Client: The target is a Nudix hydrolase domain-containing protein from Candidatus Saccharibacteria, possibly just one domain of it. Where does the binder sit?

Consultant: Across the target's strands and the loops and helices beside them, using mainly its own first and third helices. All structures and binding outcomes here are computer predictions, not measurements.

Client: The target sequence is: MNVSLESVAKTLLINEKNEVLVLTIGEYKAHPEKSFTPDLPGGRVDPGETSLVAARREMNEEAGIELAEGQFTLAYTKTEFYPKEHKSVSKFLYIARIDTTPEVTVSWEHASYEWMPVENLKSLQLRSFYREAVDYCFETGLV

The starting binder, a 64-residue minibinder and our first parent sequence, is: GEEETVKKLLQIASQVVALNKAGVDDETLKEVIRKALEKAGLPDEPSFSYADNFVESILFAANR

The predicted pose of the binder on its target:
């Protein structure tokens, strides 16, 4: 099996009330352990995309929110190596700030959404990279 | 095997850091790394954007 270079990009979208958009994953038969757990807007970077382009695309696809590329700031990224799976995954967390809370239209992949206070990210059950990335954001004052 | 493959990726990551410290600008660095990955037989289609994301991620870690 050949080695693959994969990328994932997700975004902390923060509104004027200092609340972050959190999605709830819908029923996910391929990975049942992820069903109905917290998620951030974002996903795999498509062929031919930068991580920024993917973050913008996924925000529109998953939440129905159109943002300009200039609204995104890269907050944290790390490349993890998975030798048994013959891959590396470059994971990106962006921050985007908005001045007005928009209407959210979740995609078929998500069951619901909420705007939660940014402070609640400290206790939210996030997968290890996003836990590390969010902690970095608090430590450095990005949030 | 898998250990050899990951070792090649780590060597390329070290090259990214070394070239950056030597003053190679980001666009030239990405082109050099794309070629190194192709020569190593590592990237899949489309190799350029995946290689560029890899470079960006590695440099972020080195500079923080």

Would a mutant with glutamate in place of Lys7 and isoleucine in place of Leu59 bind more weakly than the parent sequence, or more strongly?

Consultant: More strongly, by prediction, so both replacements are carried forward. Position 7 in the first helix and position 59 in the third make no steady contact with the target, before or after. The contacts don't explain the gain, and neither replacement can be credited alone.

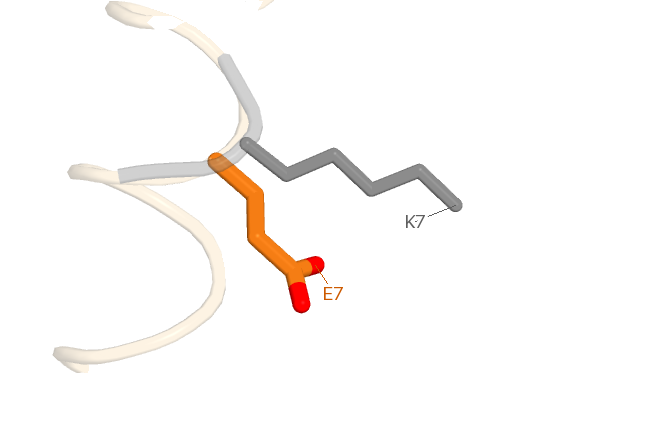
Glutamate in place of Lys7, with no target residue near enough to draw; close-ups show old side chains in gray, new ones in orange and target residues in blue. Throughout, dashed lines are the polar contacts of just the one model drawn; some don't hold up in repeat predictions, and the text doesn't count them.

Client: Which better describes the mutant with phenylalanine in place of Leu9: a stronger binder or a weaker one?

Consultant: A weaker one, in the model, so leucine stays. From the first helix, Leu9 rests against the target's Val3, Leu5 and Phe81. Phenylalanine keeps those and reaches target Lys87 and Ser88. Binder Thr5 picks up target Met1, but binder Ile58 loses target Thr79. The larger ring may nudge the third helix out of position.

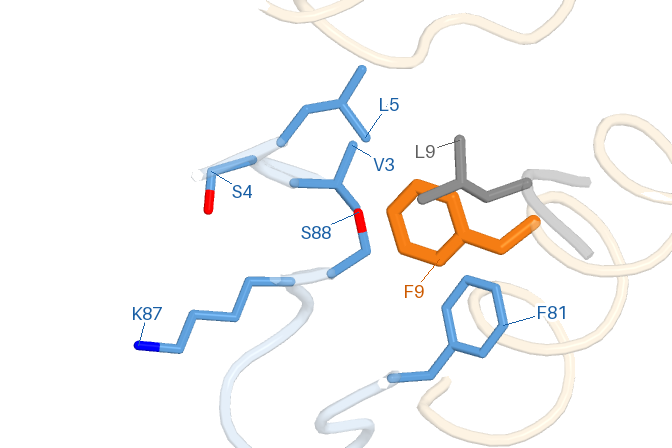
Phenylalanine in place of Leu9, with target Val3, Leu5, Phe81, Lys87 and Ser88.

Client: Would glutamate in place of Phe54 tighten or loosen the grip on the target?

Consultant: Loosen it greatly, the prediction says. Phe54, in the third helix, lies against the target's Leu5, Thr79 and Phe81, a largely nonpolar patch. With glutamate, the model finds no reliable binding arrangement. Burying a charge where that ring sat is probably too costly.

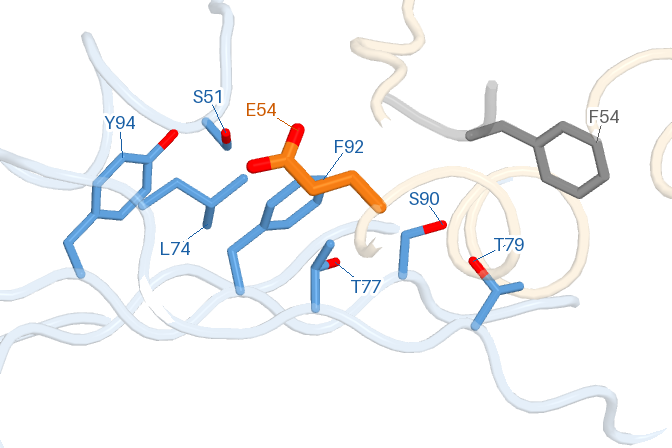
Glutamate in place of Phe54, overlaid on the parent's pose, with target Thr77, Thr79, Ser90 and Phe92.

Client: Do serine in place of Pro43 and asparagine in place of Phe60 make this a weaker binder?

Consultant: Yes, a far weaker one is predicted, with no dependable placement. Pro43, in a loop, only grazes target Asn2, whereas Phe60 in the third helix covers the target's Ala75, Tyr76, Thr77 and Tyr136. Losing that broad ring is the likelier cause, though the two replacements aren't separated.

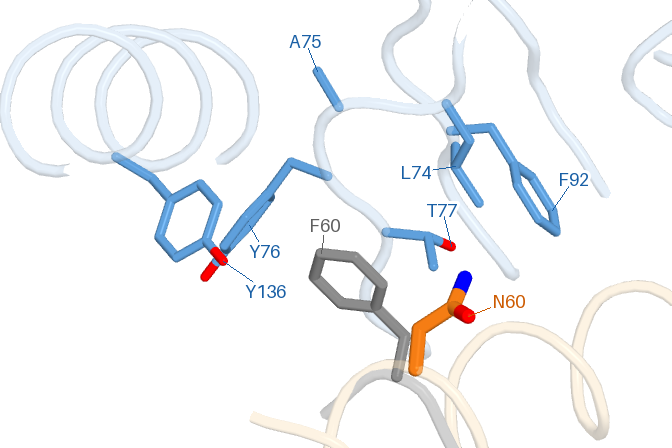
Asparagine in place of Phe60, overlaid on the parent's pose, with target Ala75, Tyr76, Thr77 and Tyr136.

Client: What does glutamate in place of Leu10 do to complex formation?

Consultant: Complex formation is predicted to be favored, and this mutant becomes the parent sequence. Both side chains touch target Phe81 from the first helix, and binder Ser47 gains a hydrogen bond to the backbone of target Gly48. Perhaps this is an edge position, where a polar side chain can lean on the ring while keeping its tip in water.

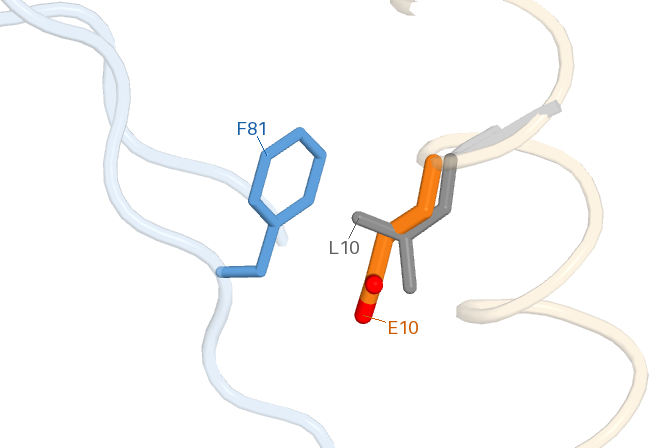
Glutamate in place of Leu10, with target Phe81.

Client: Do alanine in place of Val6 and glutamate in place of Phe54 give the target a stronger partner?

Consultant: No, a much weaker one is expected, bound in a different pose. Val6 in the first helix touches the target's Phe81, Pro83 and His86, while alanine meets target Leu5 instead. Glu54 leaves the nonpolar patch and forms a salt bridge with target Lys84. That glutamate is already very damaging alone, so we learn little about the alanine.

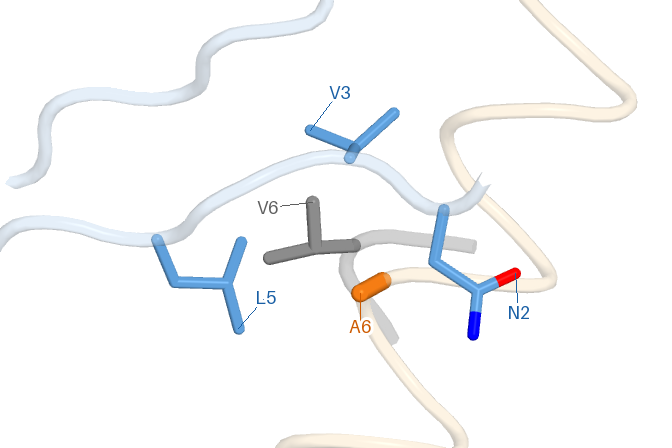
Alanine in place of Val6, the old binder overlaid on the new pose, with target Asn2, Val3 and Leu5.

Client: With leucine in place of both Glu56 and Phe60, is binding weaker or stronger?

Consultant: Much weaker, most likely, and the model cannot place the mutant with confidence. In the parent's third helix, Glu56 lies against target Phe92, and Phe60 spans the target's Leu74 through Thr77. Leucine may cover that stretch less well than a flat ring, but removing the exposed charge at 56 could matter too.

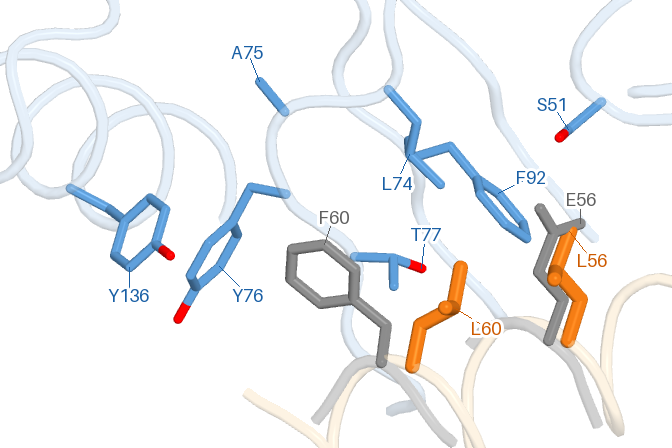
Leucine in place of Glu56 and Phe60, with target Leu74, Tyr76, Thr77, Phe92 and Tyr136.

Client: Is the mutant with lysine in place of Leu9 a stronger binder or a weaker one?

Consultant: A far weaker one, as modelled. Lysine still touches the target's Leu5 and Phe81 and hydrogen-bonds to the backbone of its His86, but loses its Val3. The binder's Ser47 also loses its hydrogen bond, and its Arg64 a salt bridge to target Glu132. One new polar bond apparently cannot pay for a charge among nonpolar neighbors.

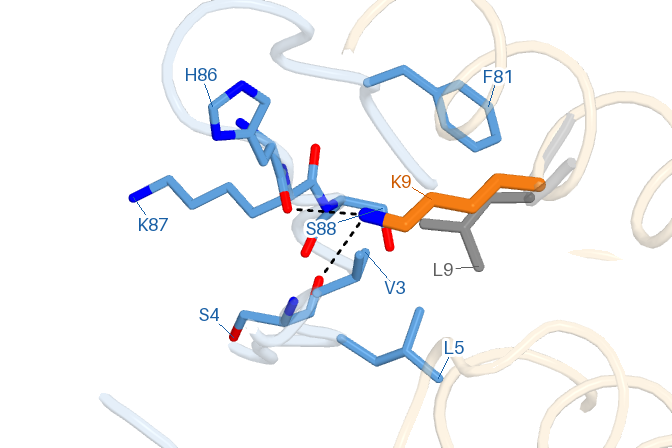
Lysine in place of Leu9, with target Val3, Leu5, Phe81 and His86.

Client: Would glutamate in place of Ile58 tighten the grip or loosen it?

Consultant: It is predicted to loosen it sharply, leaving no convincing pose. Ile58 sits on target Thr79, one helical turn from binder Phe54. It plausibly extends the same water-excluding surface, which a carboxylate would disrupt.

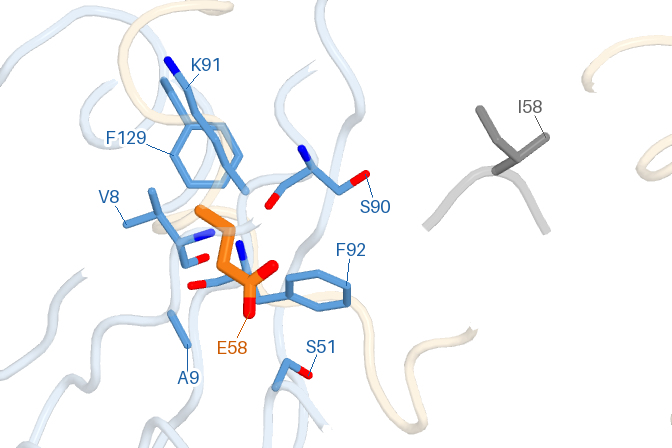
Glutamate in place of Ile58, overlaid on the parent's pose, with target Ser51, Ser90, Lys91 and Phe92.

Client: Can you tell me whether histidine in place of Ser57, with phenylalanine in place of Arg64, weakens binding?

Consultant: Yes, severely in the prediction, and no trustworthy complex emerges. Ser57, in the third helix, hydrogen-bonds to the target's Thr77 and Thr79 and to that strand's backbone. Arg64, at the binder's end, hydrogen-bonds to target Tyr76, leans on target Tyr136 and pairs with target Glu132. Histidine may be too bulky, and phenylalanine cannot make arginine's polar bonds, so either could be responsible.

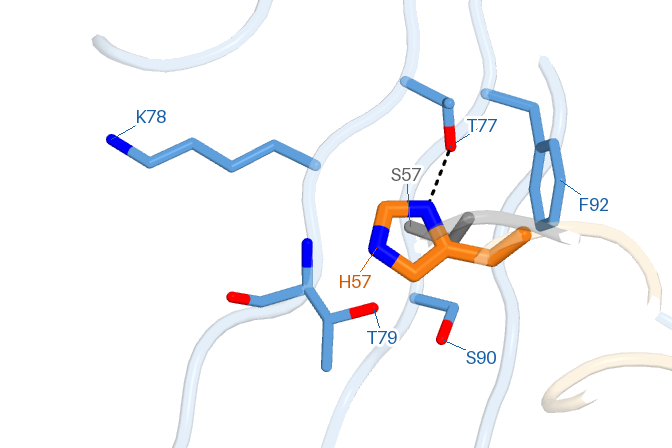
Histidine in place of Ser57, with target Thr77, Lys78, Thr79 and Phe92.

Client: Predict how arginine in place of Leu9 affects complex formation.

Consultant: It is predicted to be strongly disfavored. Leucine's contacts with the target's Val3, Leu5 and Phe81 give way to no settled arrangement at all. Together with phenylalanine and lysine, this suggests that the spot suits a moderately sized, uncharged side chain.

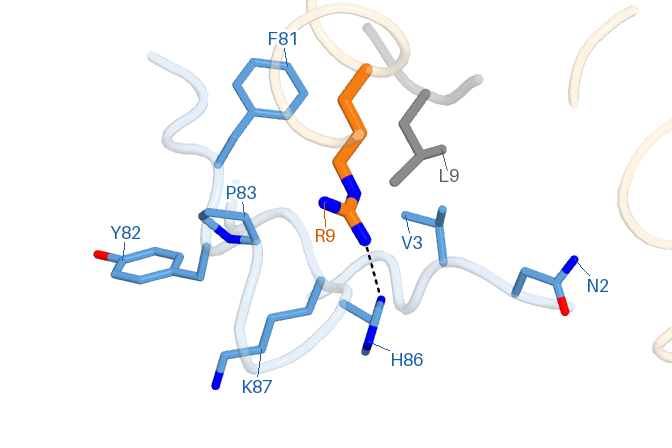
Arginine in place of Leu9, with target Val3, Phe81, His86 and Lys87.

Client: Could you check whether glutamine in place of Glu10 makes a stronger partner?

Consultant: No, about an equivalent one by prediction, so glutamate stays. Glutamine has a similar shape and touches target Phe81 just the same. The advantage over leucine therefore seems not to require a negative charge.

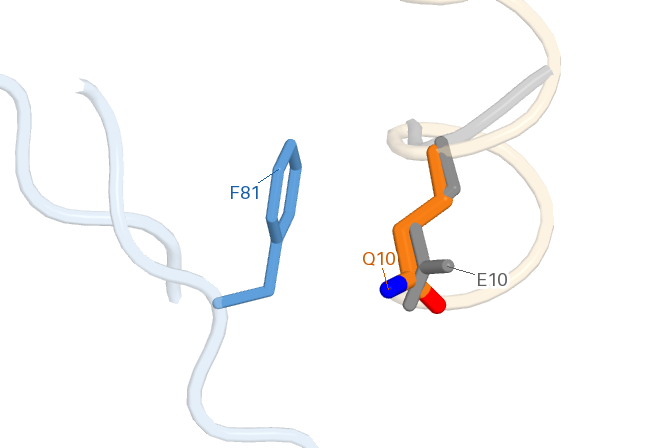
Glutamine in place of Glu10, with target Phe81.

Client: Would the mutant with lysine in place of Phe54 bind more weakly or more strongly?

Consultant: Far more weakly, the model suggests. The ring's packing against the target's Leu5, Thr79 and Phe81 is gone, and no credible pose replaces it. Since both charges fare badly, the patch probably needs nonpolar bulk.

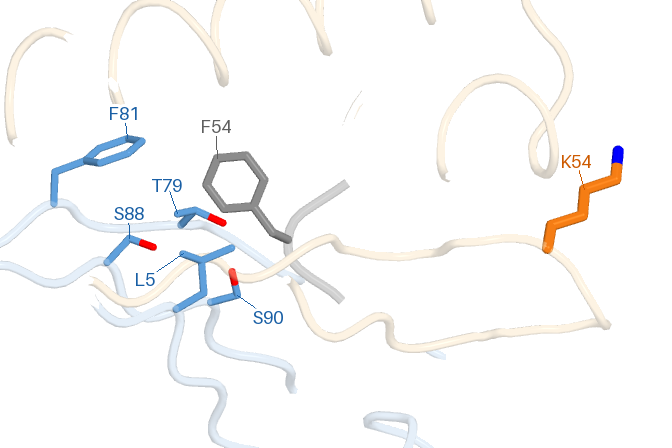
Lysine in place of Phe54, overlaid on the parent's pose, with target Leu5, Thr79 and Phe81.

Client: Which describes the mutant with aspartate in place of Val6, stronger or weaker?

Consultant: Neither; it is predicted to bind about equally, and valine stays. Aspartate gives up packing on the target's Phe81 and Pro83, but hydrogen-bonds to its His86, and the backbone at 6 bonds to that of target Pro83. Binder Leu9 and Ala13 gain contacts, while binder Glu2, Thr5 and Ser47 lose some. The exchanges appear to cancel.

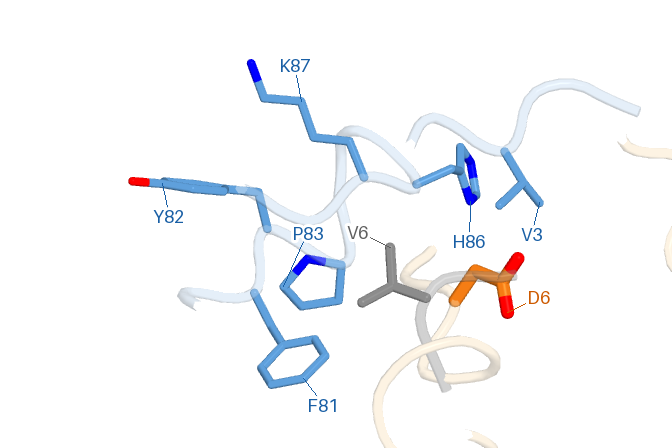
Aspartate in place of Val6, with target Phe81, Pro83 and His86.

Client: Does valine in place of Ser57 tighten or loosen the grip?

Consultant: The modelled grip loosens drastically, with no reliable pose. Valine lacks the hydroxyl that bonds to the target's Thr77 and Thr79, and its branched side chain may crowd the strand. Here the replacement stands alone, so the serine itself appears important.

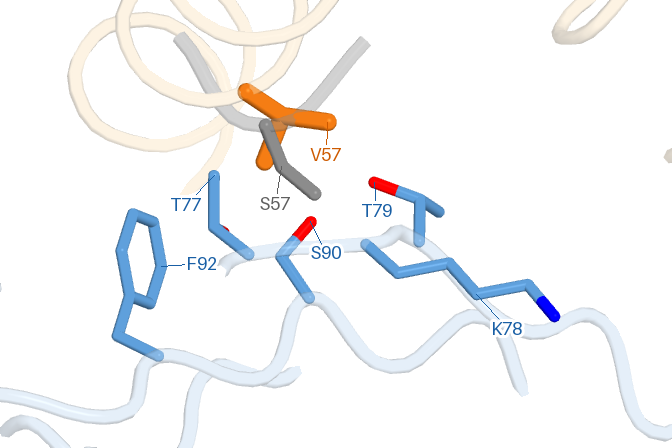
Valine in place of Ser57, with target Thr77, Lys78, Thr79 and Phe92.

Client: I wonder whether phenylalanine in place of Glu2 and glutamine in place of Ile58 make a weaker binder.

Consultant: Yes, much weaker in the prediction, and its position is uncertain. In the parent, Glu2 touches target His86 from the start of the first helix, and Ile58 touches target Thr79. A polar residue at 58 is a reasonable suspect given the glutamate result, but the phenylalanine could contribute.

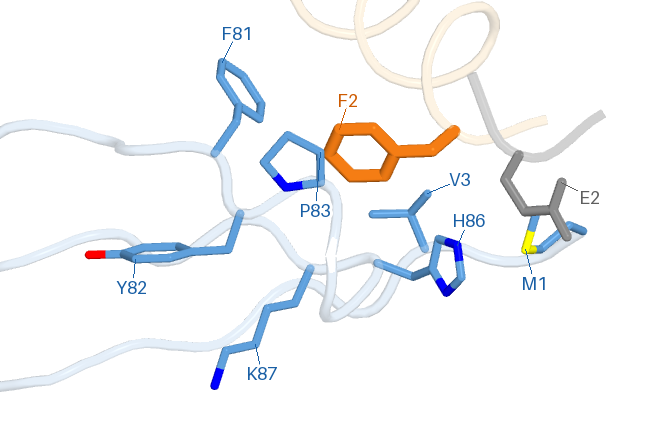
Phenylalanine in place of Glu2, with target Met1, Val3, Pro83 and His86.

Client: What is the effect of alanine in place of Lys30 on complex formation?

Consultant: It is predicted to be strongly favored, and this mutant becomes the parent sequence. Position 30, in the second helix, has no steady target contact with either residue. Elsewhere, binder Glu2 gains target Val3, and binder Glu3 gains target Pro83 and Lys84. Binder Leu9 leaves target Leu5 and Phe81, and binder Ser47 loses its hydrogen bond. Alanine favors helices and may alter how the bundle settles, but that is only an inference.

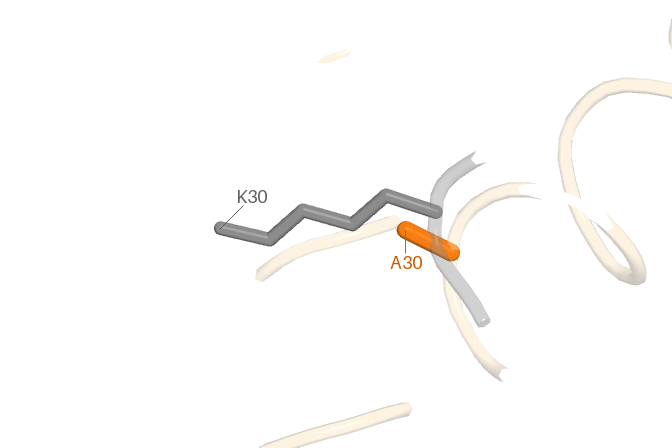
Alanine in place of Lys30, the old binder overlaid on the new pose, with no target residue near enough to draw.

Client: On this parent, does glutamine in place of Glu10 give the target a stronger partner?

Consultant: No, a roughly equivalent one is expected, and glutamate remains. Both side chains again rest on target Phe81, so the charge still seems to matter little.

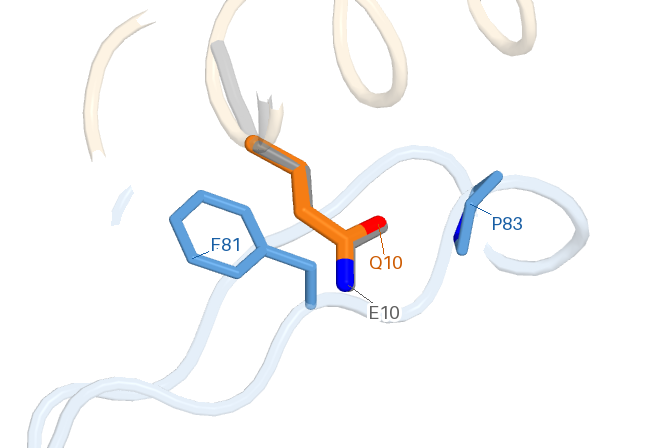
Glutamine in place of Glu10, with target Phe81 and Pro83.

Client: With aspartate in place of Glu3 and lysine in place of Phe54, would binding be weaker or stronger?

Consultant: Far weaker, most likely, with no well-defined complex in the model. The shorter aspartate might miss the target's Pro83 and Lys84, which Glu3 reaches. But lysine alone, displacing the ring from the target's Leu5, Thr79 and Phe81, has a similarly large effect on the earlier parent, so aspartate's role is unknown.

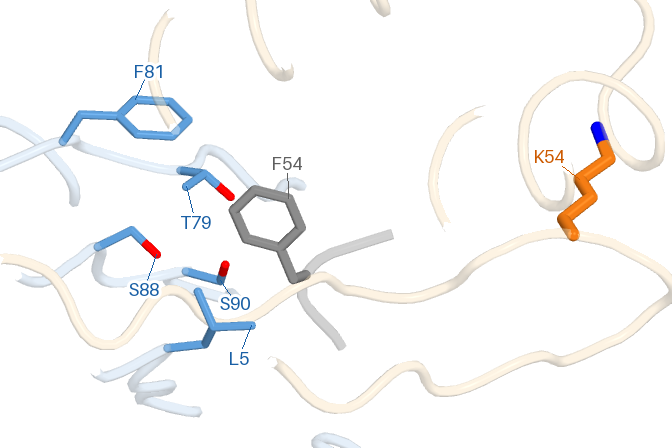
Lysine in place of Phe54, overlaid on the parent's pose, with target Leu5, Thr79 and Phe81.

Client: Which design comes out best overall?

Consultant: The one carrying Glu7, Glu10, Ala30 and Ile59. It is predicted to bind far better than the starting binder, with a confidently modelled interface.

Its sequence is: GEEETVEKLEQIASQVVALNKAGVDDETLAEVIRKALEKAGLPDEPSFSYADNFVESIIFAANR

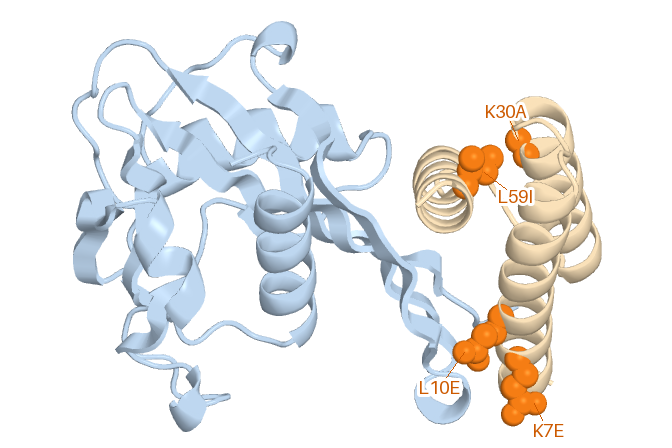
The whole final complex, with the target in pale blue, the binder in pale orange and side chains that differ from the start as orange spheres.

Client: So what does this target want from a binder?

Consultant: The predictions favor a third helix with an aromatic ring at 54 against the target's Leu5, Thr79 and Phe81, a nonpolar isoleucine at 58 beside it, and a small hydroxyl at 57 bonding to target Thr77 and Thr79. Binder Phe60 and Arg64, around target Tyr76, look worth keeping, though each is changed only in combination.

In the first helix, they favor leucine at 9 over larger or positively charged residues, although that evidence predates the shift in its contacts with Ala30. Position 10 does better with a polar side chain, and position 6 accepts valine or aspartate. Positions away from the interface matter too, especially alanine at 30.

Above all, the predictions argue against charges at 54 and 58, positive charge at 9, and giving up the serine at 57.